The binder covers a strongly basic patch on the mRNA interferase RelE/StbE from Halanaerobiales, made up of one face of a helix and a neighbouring stretch of strand and loop rich in arginine and lysine. The starting design is a 78-residue helical minibinder that meets this patch mainly with its first and third helices.

Target sequence: MKLKFHPEVKNDIDNLDGSVKPRLKSTLNKIKRSPELGKPLGNKSGIDLSGCLKIYFYRKKYRVVYQIMNEEEVMVWSVGKREDQVVYISAYKRILEKGR

Starting binder: QLEKNLSPAGRQLVRFIREDQAVDAAEDPNSVAAQQRAVVYDPFLRIVKRFPGLSDAAFDRLIDRYQNAVDAIAEAND

Computed backbone of the complex, before any changes:
């Protein structure tokens, strides 16, 4: 599978501590090989991420929100800490922008 | 040392384990989670030691298994 990134994911990555970035790279390789292994997301509190998947990494402190777009491509929508909703809110806003 | 005879992915696996060991030592090496992680480190280091000639693809899969094991410990202790 080919990974594509929303442009703002660069900022998500830049905000990570240096020790987290190599773990993210390894997690992205996992998504590239086996994108179906992520946990499905849904609609929660008006944030509709149905059709998206998540994978946790680095002692489950971080997660990647992504979507299998077709047989060849996976879109990475956001990366962020597990403990806040920013990663889900960011993914939702970015999907709405691209959908238009 | 062990890293000198490894492909880039093999070196990365060893670095992840060493960094996680250092984090455990700095935080609380006697916690239940740290003791569970210590059980994980040894089998992966043994694989690296016995099979240093594995491909990067094989080491990448080992990195996935390592991350999954460490993350499962975090989930169990959440």

All structures and effects on binding described here are computed, and none has been checked by experiment. Each candidate is compared with the parent sequence, meaning the best design up to that point.

## Candidate 1: position 24

Changing D to Q at position 24, in the binder's first helix, makes the modelled interaction much weaker. The aspartate forms a salt bridge with target R59, while the neutral glutamine finds no lasting partner. Binder R37 also stops packing on R59, and binder D78 loses its salt bridge to target R82. The charge at 24 probably helps hold this side of the interface together.

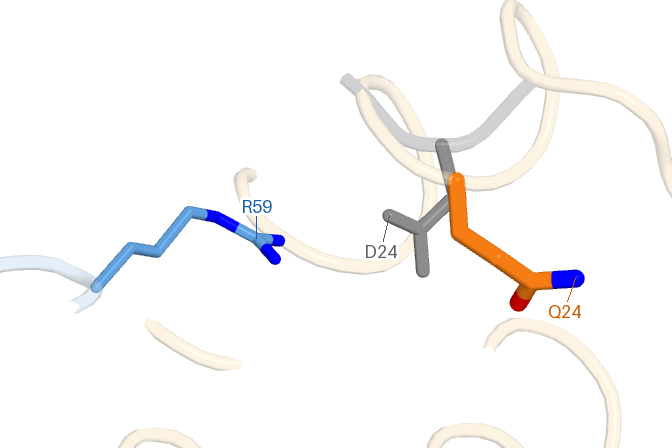
D to Q at position 24 beside target R59, with the old side chain in gray, the new one in orange and target residues in blue. Dashes in these pictures mark polar contacts in a single prediction; the discussion ignores those that don't recur across predictions.

## Candidate 2: position 23

With V to E at position 23, the ranking is essentially unchanged. Like valine, the glutamate lies against target R59, and it adds a hydrogen bond to target Y58 and a salt bridge to target K61. However, binder D71 loses its hydrogen bond to the backbone of target K60, which may offset the gain. Valine stays.

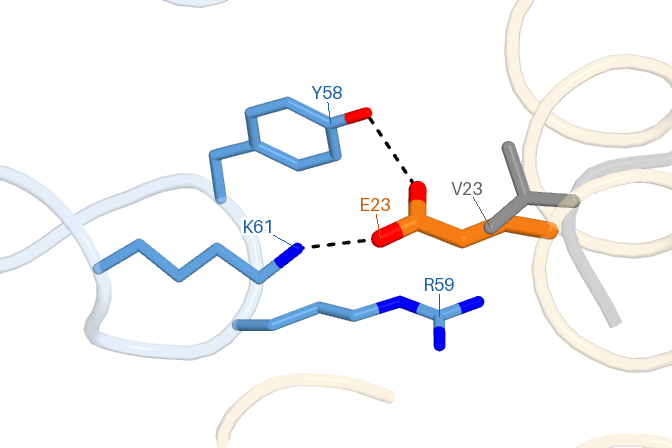
V to E at position 23, with target Y58, R59 and K61.

## Candidate 3: position 24

The mutation D to H at position 24 ranks far lower. The complex can no longer be placed reliably, so there are no new contacts to interpret. Histidine is bulkier and mostly neutral, and presumably cannot replace the carboxylate that pairs with target R59.

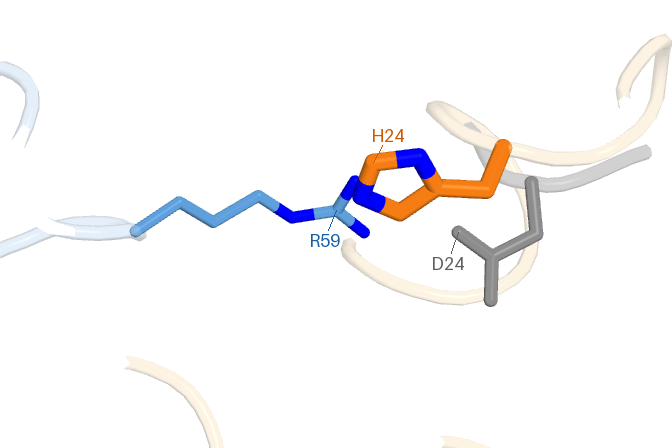
D to H at position 24, overlaid on the parent's pose near target R59.

## Candidate 4: position 16

Swapping F to L at position 16, in the first helix, makes the modelled interaction stronger. Leucine keeps phenylalanine's packing against target P22 and R23, and its backbone now hydrogen bonds to R23. Binder Q12 also settles against P22.

The third helix changes partners too. Binder D64 leaves target K30 and R33 to pack against and hydrogen bond with target S26, and binder N68 loses its hydrogen bond to K30. A plausible reading is that the smaller side chain lets the binder sit more snugly on the target helix. This candidate becomes the parent sequence.

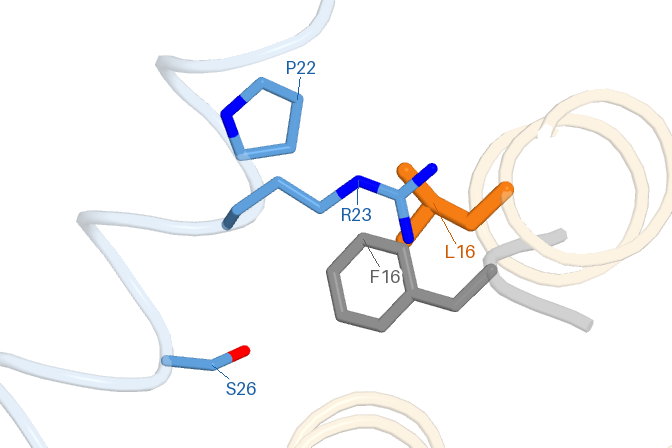
F to L at position 16, with target P22, R23 and S26.

## Candidate 5: position 19

The design falls far down the ranking with E to T at position 19. Glutamate reaches from the first helix to form a salt bridge with target R23, whereas the short, neutral threonine only grazes it. The backbone hydrogen bond from binder L16 to R23 also goes, as does the packing of binder D71 on target F57. Length and negative charge are lost together, and either could matter.

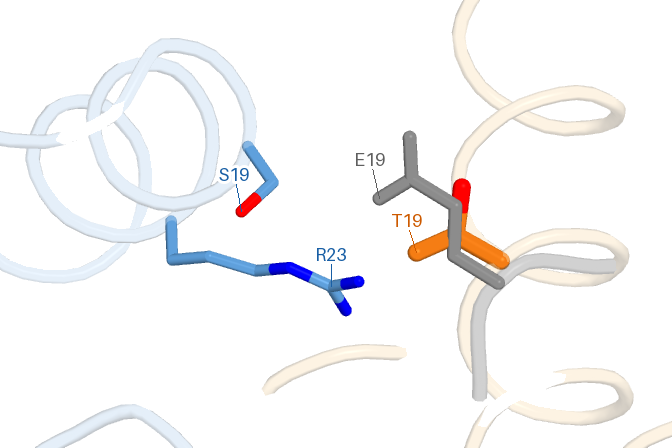
E to T at position 19, with target S19 and R23.

## Candidate 6: position 16

After L to Y at position 16, the modelled interaction is much weaker. Locally, tyrosine looks productive: it packs against target P22, R23 and S26, and hydrogen bonds to S26 and the backbone of P22. But the backbone hydrogen bond to R23 disappears, binder Q12 comes off P22, and binder D64 abandons S26 for its earlier salt bridge with target R33. Since phenylalanine also trails leucine, an aromatic ring here seems to obstruct the better arrangement of its neighbours.

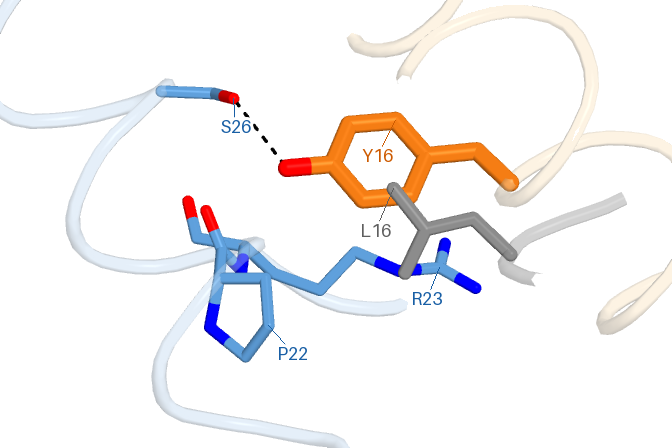
L to Y at position 16, with target P22, R23 and S26.

## Candidate 7: position 24

Putting in D to W at position 24 gives a far lower rank, with no dependable binding pose. Glutamine, histidine and tryptophan differ widely in shape, but all lack aspartate's negative charge. The simplest inference is that the salt bridge to target R59 is what counts.

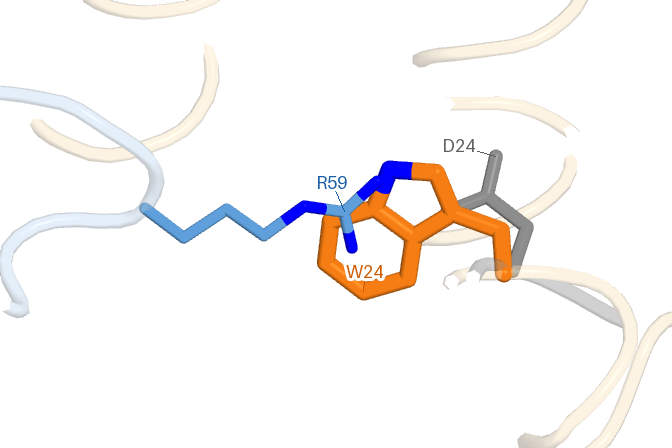
D to W at position 24, overlaid on the parent's pose near target R59.

## Candidate 8: position 78

The mutation D to N at position 78, the binder's last residue, leaves the ranking about level. In this comparison both side chains only brush target K60 and R82. Removing a charge probably costs little when it sits on a loosely engaged chain end. The parent keeps its aspartate.

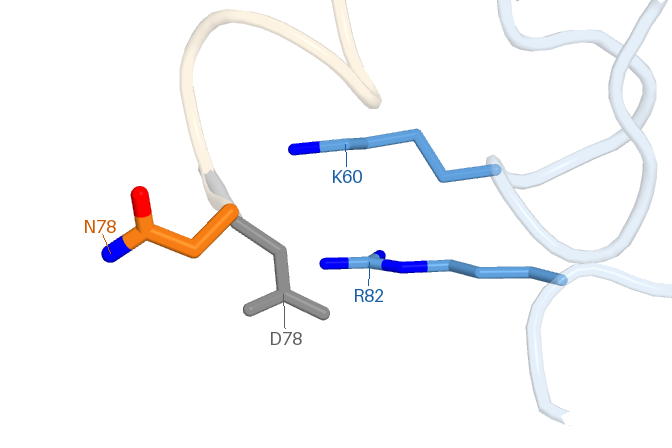
D to N at position 78, with target K60 and R82.

## Candidate 9: position 67

Going from Q to S at position 67, in the third helix, makes no real difference to the modelled interaction. Glutamine hydrogen bonds to target R23 and rests against R23 and S26. Serine gives up those contacts but makes a hydrogen bond to S26, apparently an even trade. It is not carried forward.

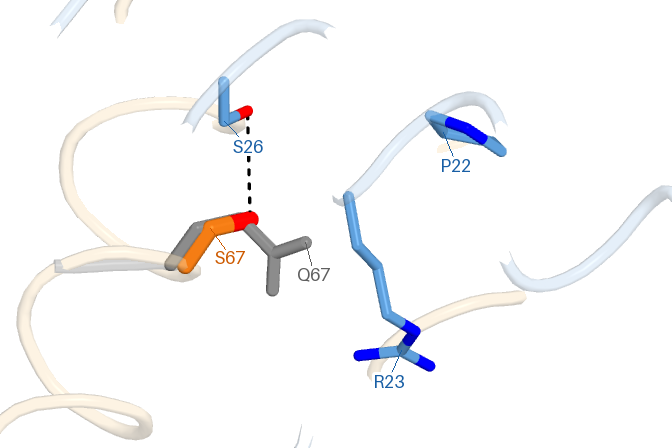
Q to S at position 67, with target P22, R23 and S26.

## Candidate 10: position 67

The candidate with Q to N at position 67 ranks higher. Asparagine retains glutamine's packing and its hydrogen bond to target R23, and also bonds to target S26, as serine does. Being one methylene shorter than glutamine seems to place the amide where it can serve both partners. The parent sequence now carries L16 and N67.

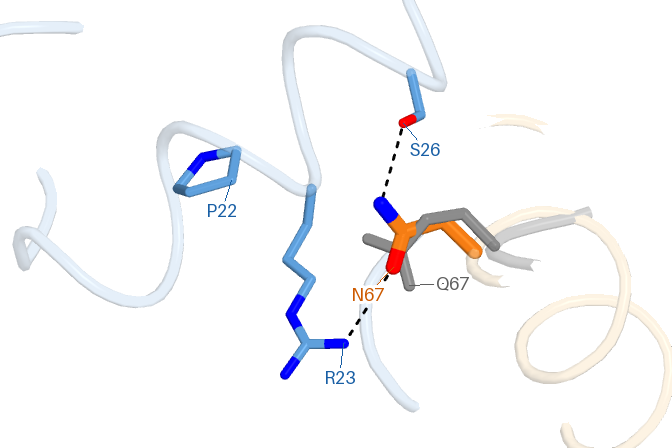
Q to N at position 67, with target P22, R23 and S26.

## Candidate 11: position 20

The modelled interaction weakens sharply with D to W at position 20, and the binder has no reliable placement. In the parent, this first-helix aspartate forms salt bridges with target R23 and R59, and its backbone hydrogen bonds to R59. It thus links the two halves of the patch. Tryptophan removes the charge and likely crowds the space between the arginines.

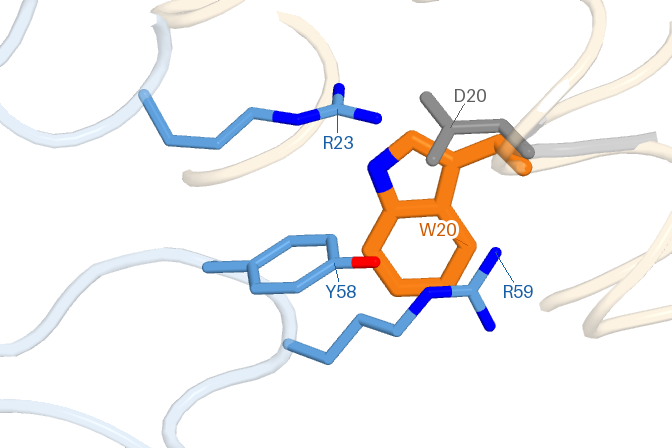
D to W at position 20, overlaid on the parent's pose with target R23, Y58 and R59.

## Candidate 12: position 64

Trimming D to A at position 64 sends the design much lower in the ranking. The aspartate, on the third helix, hydrogen bonds to target S26 and N29 and packs against S26. Alanine cannot make those bonds and hardly reaches S26. Binder R37 regains its packing on target R59, but that evidently does not compensate.

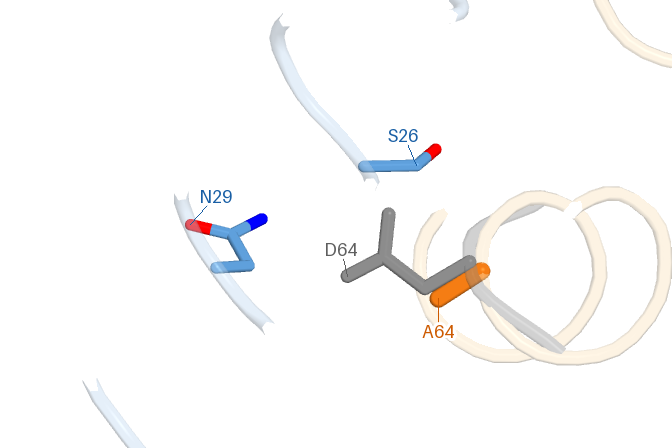
D to A at position 64, with target S26 and N29.

## Candidate 13: position 27

Shortening E to D at position 27, in the first helix, leaves the design ranked much as before. Glutamate forms a salt bridge with target K61, while aspartate makes no persistent contact. That pairing appears to add little, perhaps because water competes well for charges at the edge of an interface. The parent is unchanged.

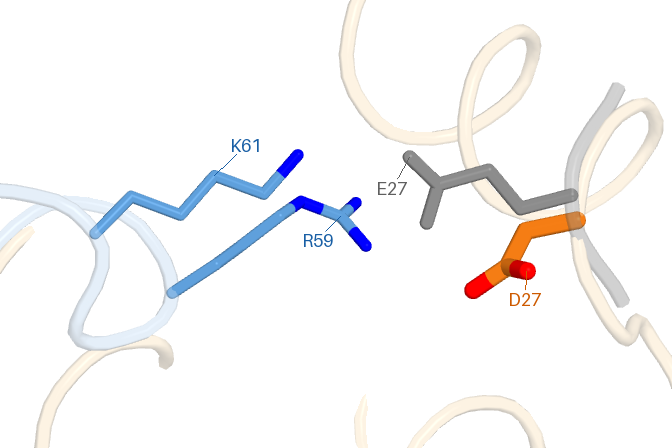
E to D at position 27, with target R59 and K61.

## Candidate 14: position 74

With A to D at position 74, the modelled interaction holds steady. Both residues pack against target R59 from the third helix, and aspartate adds a hydrogen bond to its backbone. The cost of stripping water from a carboxylate may cancel that benefit. Alanine is retained.

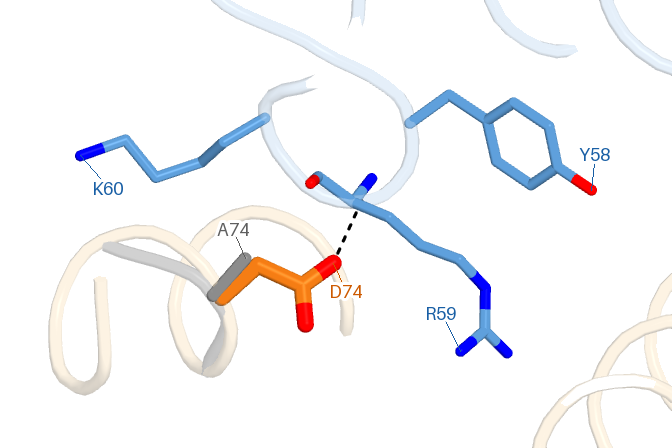
A to D at position 74, with target Y58, R59 and K60.

## Candidate 15: position 64

Lengthening D to E at position 64 ranks lower, though the drop is smaller than with alanine. Glutamate still packs on target S26, but exchanges the hydrogen bonds to S26 and N29 for a salt bridge with target R33. Both substitutions at 64 lose those hydrogen bonds, suggesting that aspartate's reach matters and charge alone is not enough.

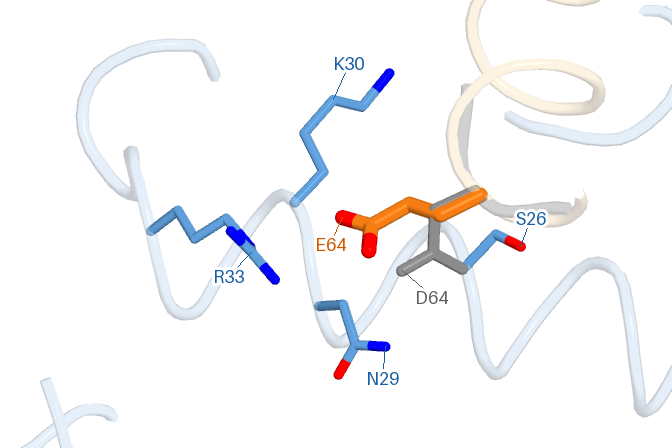
D to E at position 64, with target S26, N29, K30 and R33.

## Candidate 16: position 67

A much weaker modelled interaction follows from N to G at position 67. The hydrogen bonds and packing with target R23 and S26 vanish with the side chain, and binder D64 no longer packs on S26. Glycine also tends to destabilize helices, which may add to the loss.

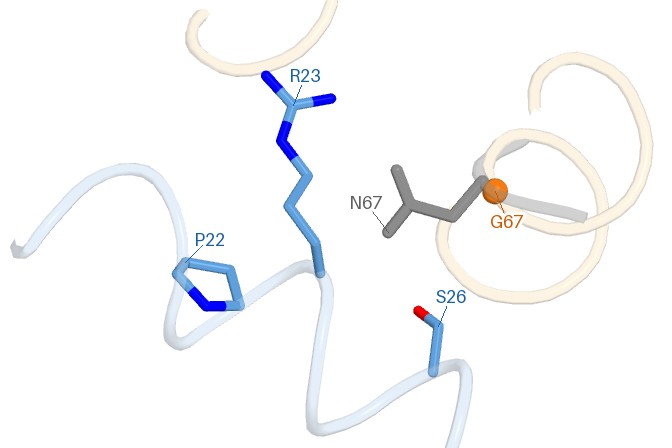
N to G at position 67, with target P22, R23 and S26.

## Candidate 17: position 67

The mutation N to D at position 67 ranks far lower and yields no trustworthy pose. An acid beside target R23 might seem attractive, and there are no new contacts to explain the result. Aspartate has asparagine's shape but cannot donate a side-chain hydrogen bond, as glutamine, serine and asparagine all can. It may also be repelled by binder D64 and D71 on the same helix face.

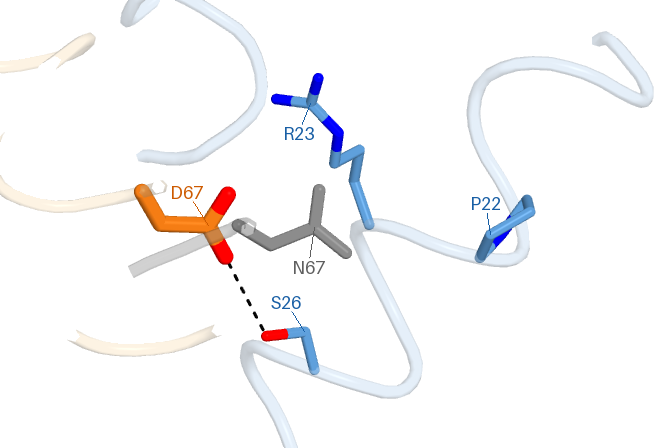
N to D at position 67, with target P22, R23 and S26.

## The resulting design

The best design overall is candidate 10, which combines F to L at position 16 with Q to N at position 67. It ranks far higher than the start, and its interface is predicted with confidence.

Final binder: QLEKNLSPAGRQLVRLIREDQAVDAAEDPNSVAAQQRAVVYDPFLRIVKRFPGLSDAAFDRLIDRYNNAVDAIAEAND

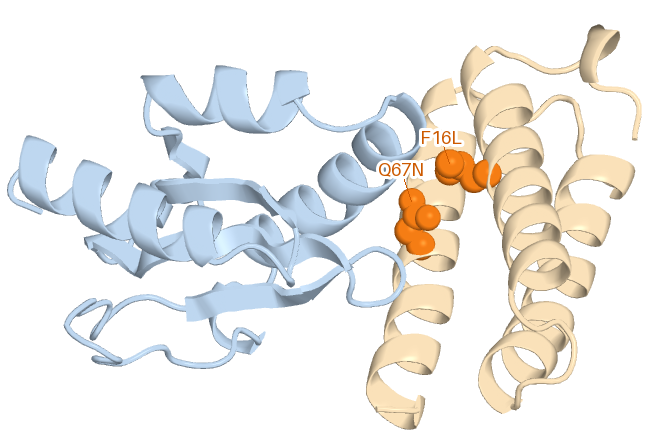
The final complex, with the target in pale blue, the binder in pale orange and the side chains that differ from the start as orange spheres.

## What this target wants

The predictions favor acidic side chains aimed at target R23 and R59: binder E19 for R23, D24 for R59 and D20 between them. Every neutral replacement tried at these positions ranks far lower. Against the target helix they favor close fit, with leucine at binder position 16 on P22 and R23, asparagine at 67 bonding to R23 and S26, and aspartate at 64 bonding to S26 and N29.

Binder positions 23, 27, 74 and 78 tolerate the mutations tried without benefiting. Binder D71, against target F57 and Y58, and binder E75, paired with target K39 and K60, also line the interface but are never varied.

The models argue against aromatic rings at 16, a longer or nonpolar side chain at 64, and glycine or aspartate at 67. Even on this basic surface, they favor negative charge only where it is well placed.